A lone tryptophan sat in the site we were looking at, with hydrophobic side chains nearby and charged residues around them. The target was holo-[acyl-carrier-protein] synthase from Streptococcus pyogenes.

Here is its sequence: MIVGHGIDLQEISAIEKVYQRNPRFAQKILTEQELAIFESFPYKRRLSYLAGRWSGKEAFAKAIGTGIGRLTFQDIEILNDVRGCPILTKSPFKGNSFISISHSGNYVQASVILEDKK

And here is the starting 94-residue minibinder: SKRLKKLERLAKKYGKKFLKKAGIKESDPDYQEMLKDFMRVMSTLGSPTKEDHADFAEIKLLPKIQRKLGKEYTLKDLIKDFNEQYDEVAKEFN

Modelled complex:
């Protein structure tokens, strides 16, 4: 049974301005594994990756609906499977999690669906 | 927990004040989304510093406000308005 759904639409340029002013911003948003991948990219791809993970984690927070103040960016990890599709590899949700991330121009959108195991 | 419910209530209260001060009307079709954005920024993923909260507010709120009110609403205005409400939430929460 689906128990949560969250969507986030984010302007990439807003994230870029903050990242350019304080590059350590990425370390606050990304887990150790995500940061390693992020640092392996050229700049434009770094920005797209960071914005995508930000949006994915925001969408997860909306989907789980556990209330404010209990969830950190470090509690959520989004990596890629062998096909290159994003997957939630770390989260406080014990059921099945599904994520999609799409980029278009200055925007990124993420969708998260949470399903009870039964 | 009761403490997290208090934070949610305060974030909503001061989010409404923030939006009013910025000039966003309750009749705006995006009002509820922007209010939820403020509440999430206030309680933000990562329990960061006050400065991190302001950065998150810049990311989530400034483009939306500027789209509605124009670029005369500046980053400086956002920081001032956000920090005022952040301080009120922190004062009442503690």

Every structure and every verdict on binding came from prediction, with nothing measured. Each mutant was built on the best design so far, which I'll call the template.

## Mutant 1

The interaction made by L45F/G46E was predicted to gain strength over the start. In this binder loop, F45 kept leucine's contacts with target A61, L71 and F73, lost T72, and added a backbone hydrogen bond to R70. E46 lay against target R70 and paired backbones with L71, where glycine had made little contact. Either mutation may have anchored the loop, and both went forward.

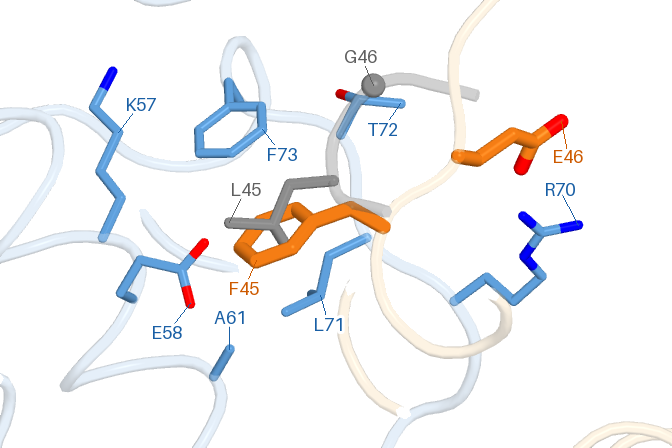
L45F/G46E, with old side chains gray, new ones orange, and target residues including R70, L71 and F73 blue. Only one of the repeated predictions is pictured each time, with dashes for its possible hydrogen bonds; only those that persist from model to model count as bonds in the text.

## Mutant 2

Following L7W/R67Q, predicted affinity fell far below the template's. In helix 1, L7 had touched target R70, but tryptophan found no steady partner. In helix 3, neutral glutamine gave up the salt bridge to target E11. Either loss could have mattered, and the template stayed.

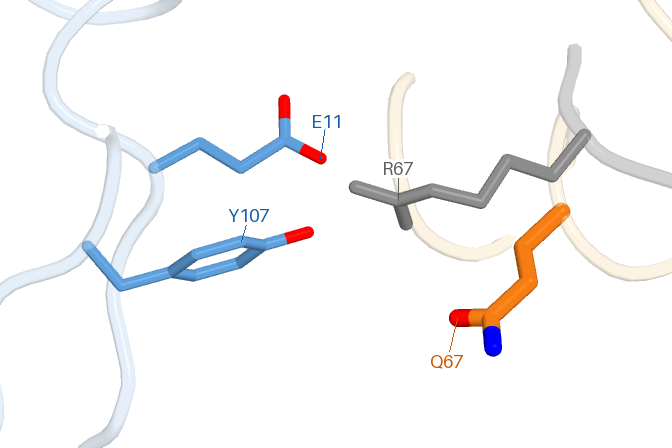
R67Q beside target E11 and Y107.

## Mutant 3

For F45W/F56L, the computed binding outlook was likely neutral. The larger W45 reached further from the loop, adding contacts that included a hydrogen bond to target E58. The smaller L56, in helix 3, kept target W54 and F73 but lost F25 and I29. Perhaps gain and loss cancelled. Neither mutation was kept.

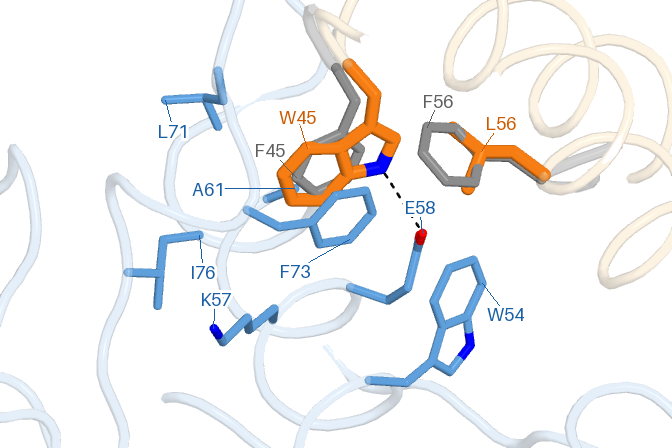
F45W/F56L among target W54, E58, A61 and F73.

## Mutant 4

In our computational screen, E8R was predicted to strengthen binding. This helix 1 residue still rested on target T66, and now also hydrogen-bonded to the backbone of I68. Arginine can donate a hydrogen bond to a carbonyl, as glutamate cannot, which plausibly explained the gain. E8R joined the template.

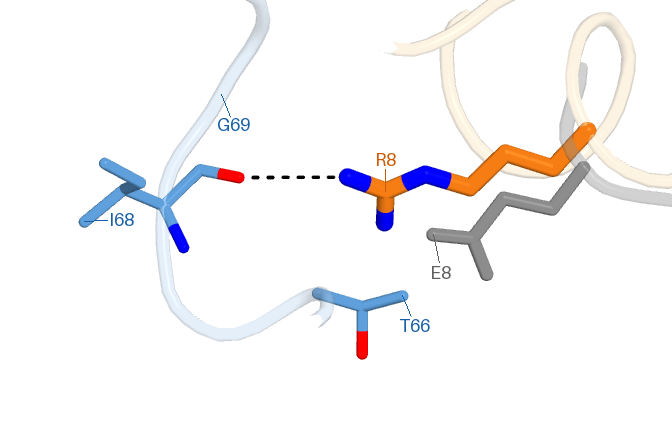
E8R beside target T66, I68 and G69.

## Mutant 5

L7W/K60N/P63R was flagged as probably far looser in predicted binding. In the template, L7 had touched target R70. From helix 3, P63 had met target E11, while K60 had formed a salt bridge with D8 and a hydrogen bond with Q10. The mutant could not be placed reliably, so I can't describe its contacts or blame one mutation. It was dropped.

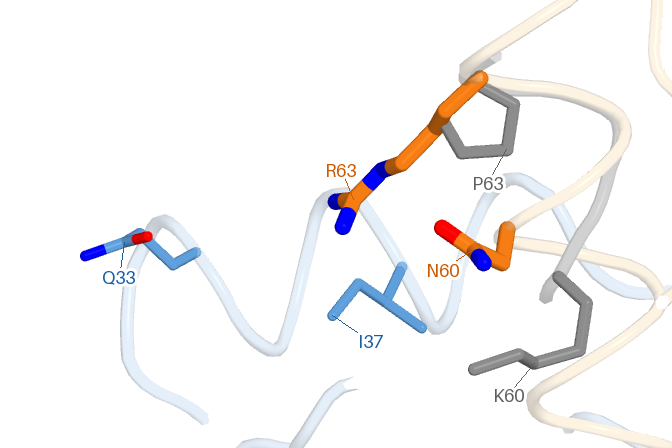
K60N/P63R, with the old binder laid onto the new pose, near target Q33 and I37.

## Mutant 6

With H53K/I59V/E72K, the modelled interaction lost strength. In helix 3, the shorter V59 kept its backbone hydrogen bond to target Q10 but lost A14 and F25. Binder H53 had only brushed target R70, and neither new lysine found a steady partner. Thinner packing may have contributed, though helix 1 contacts shifted too. The template stood.

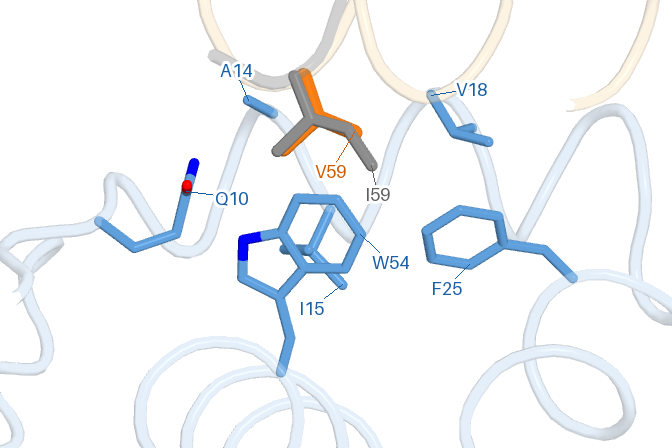
I59V among target Q10, A14, F25 and W54.

## Mutant 7

After E46G/I59V, predicted affinity decreased sharply. Glycine preserved the loop's backbone bond to target L71 but gave up packing and a salt bridge with R70, while V59 again lost target A14. Weakening two patches together may have been costly, and this pair was set aside.

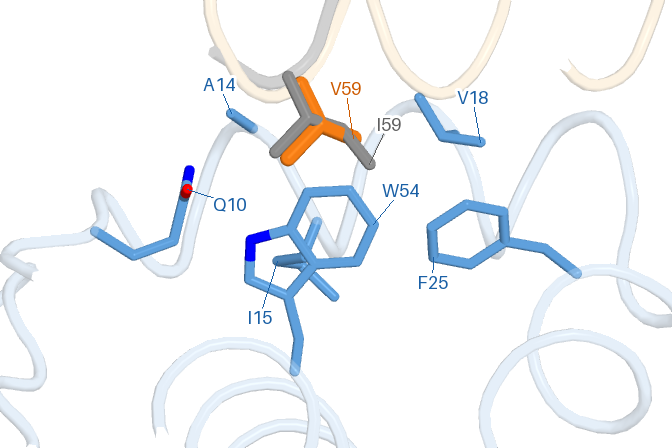
I59V facing target A14, I15, V18 and F25.

## Mutant 8

The predicted outlook for D55E/I59V was slightly positive. In helix 3, the longer E55 traded a salt bridge with target R21 for one with K28, and also reached N22 and F25. V59 once more lost target A14, so glutamate's reach may have compensated. Both mutations entered the template.

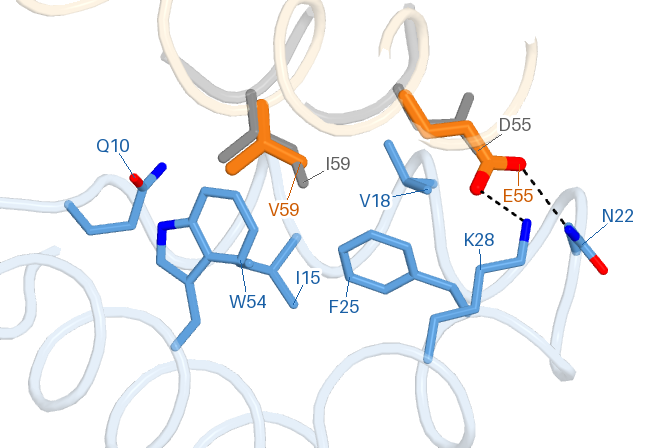
D55E/I59V with target V18, N22, F25 and K28.

## Mutant 9

E46G/P48Y/E88K was predicted to improve binding. In the loop, P48 had lacked a steady partner, whereas tyrosine lay against target T72 and F73 and hydrogen-bonded to the F73 backbone. G46 only grazed target R70, and position 88, in helix 4, stayed out of contact. Binder R40 also gained contacts with target E58, A61 and L71. These additions plausibly outweighed losing E46, and all three mutations went forward.

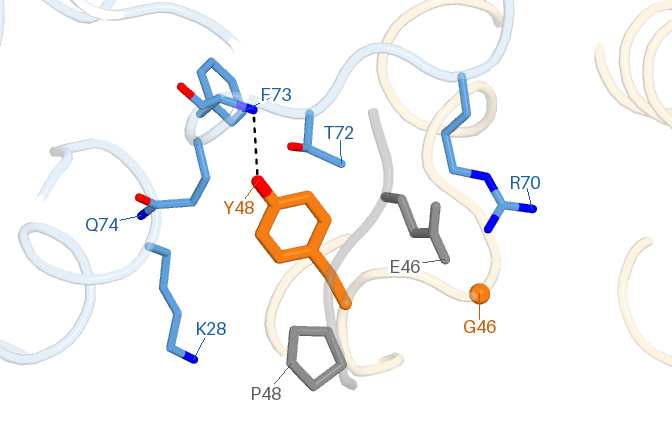
E46G/P48Y, with the old binder laid onto the new pose, near target R70, T72 and F73.

## Mutant 10

The prediction flagged R8K/Y48D as probably looser than the template. Lysine still touched target T66 but lost arginine's hydrogen bond to its backbone. Aspartate exchanged tyrosine's hold on target T72 and F73 for a salt bridge with K28, apparently too little in return. Neither was kept.

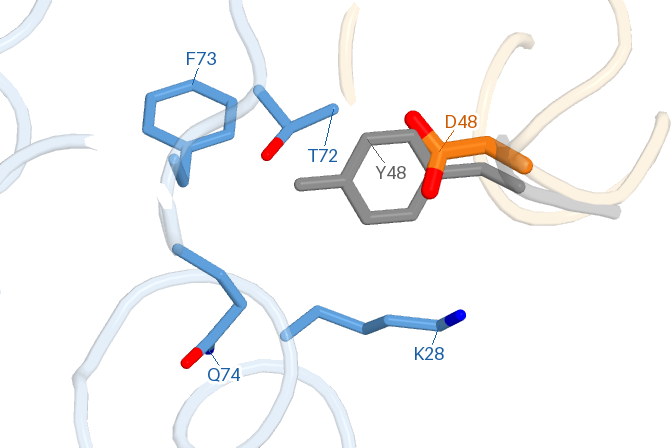
Y48D near target K28, T72 and F73.

## Mutant 11

R8H/R40Y/V59Y made a far weaker modelled interaction. H8 let go of target T66. In helix 2, Y40 lost arginine's salt bridge to target E58 and its hydrogen bond to L71. The bulky Y59 reached target A14 but left V18 and F25. With three patches disturbed, no single cause stood out, and the template remained.

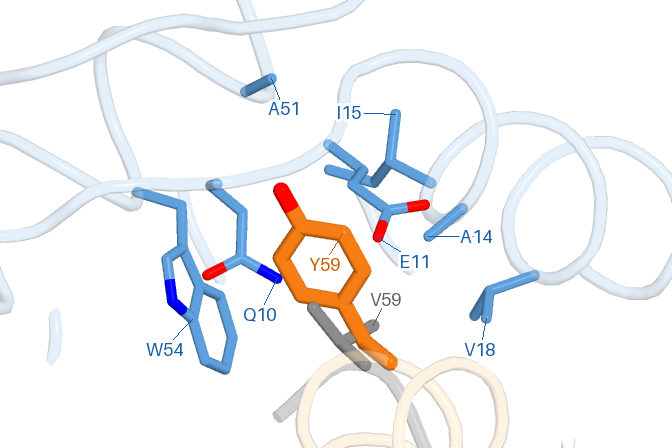
V59Y among target Q10, A14, I15, V18 and W54.

## Mutant 12

Following R40V/F56V, expected affinity dropped steeply. V40 scarcely reached the target, losing arginine's bonds to E58 and L71, and V56 lost target F25 and I29. Leucine at 56 had shed those same contacts in a neutral mutant, which hinted that R40 mattered here, though neither mutation was tested alone. Both were discarded.

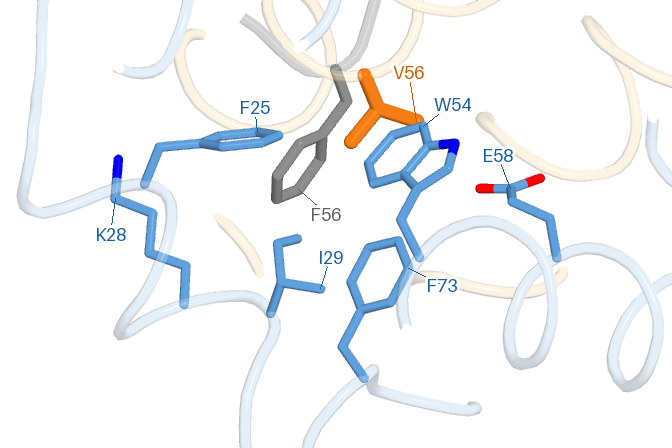
F56V with target F25, I29, W54 and F73.

## Mutant 13

For S47K/K60L/I79V, the computed outlook was slightly negative. In the loop, K47 replaced a hydrogen bond to target R70 with a nearby like charge. L60 still touched target W54 but could not form lysine's salt bridges to D8 and E58. Position 79, in helix 4, made no steady contact either way. Poorer charge matching may explain the dip, and the template was unchanged.

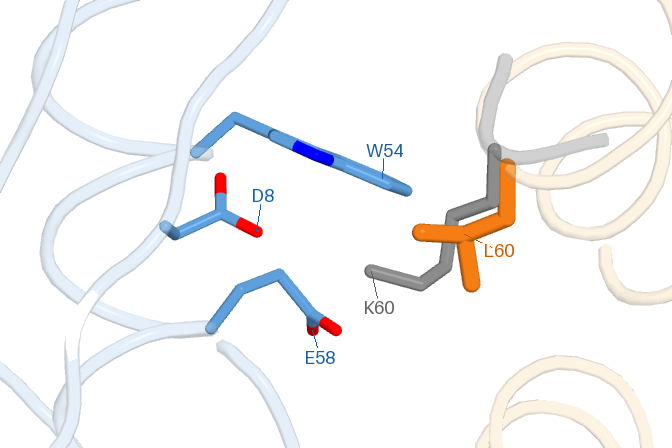
K60L beside target D8, W54 and E58.

## Mutant 14

V59I/R67K came out as probably indistinguishable from the template in predicted binding. Isoleucine touched the same target residues as valine. K67 lost the salt bridge to target E11 but kept a positive charge nearby, which may have softened the loss. Neither was adopted.

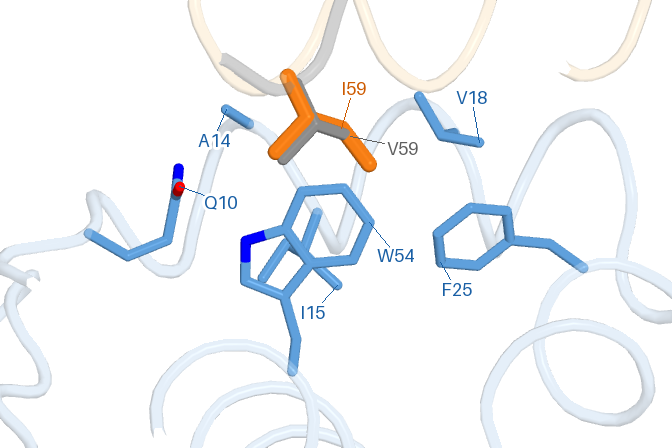
V59I among target Q10, I15, V18, F25 and W54.

## What this target wanted

So the best design was mutant 9, predicted to bind far better than the start. It carried E8R/L45F/P48Y/D55E/I59V/E88K, with position 46 back at glycine.

Here is its sequence: SKRLKKLRRLAKKYGKKFLKKAGIKESDPDYQEMLKDFMRVMSTFGSYTKEDHAEFAEVKLLPKIQRKLGKEYTLKDLIKDFNEQYDKVAKEFN

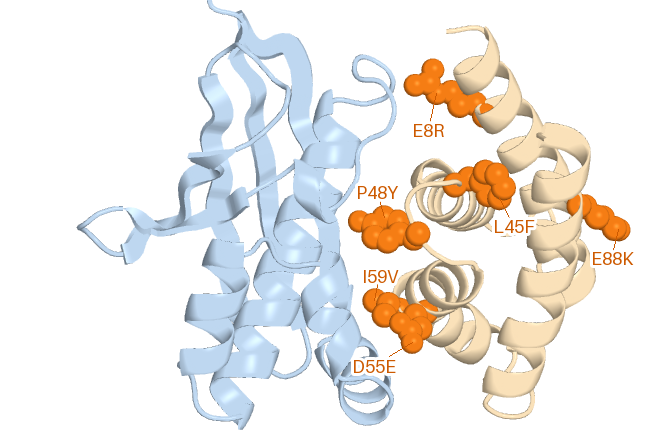
The final complex, with the target pale blue, the binder pale orange, and side chains that differ from the start as orange spheres.

What should you take away? The predictions favored a hydrophobic centre on helix 3, with F56 and either valine or isoleucine at 59 covering target F25 and W54. Around it, they favored complementary polar groups: binder E55 toward target N22, K60 toward target D8 and E58, and a positive residue at 67 near target E11.

Along the target's loop, they favored aromatic residues at binder positions 45 and 48, and arginines at 8 and 40 that could bond to its backbone. Only the benefit of R8 was shown in isolation.

They disfavored mutants that removed those arginines, stripped the charge from binder position 60 or 67, put tryptophan at 7 or tyrosine at 59, or placed lysine at 47 beside target R70. Each of those warnings came from combined mutations, so treat it as a lead to test.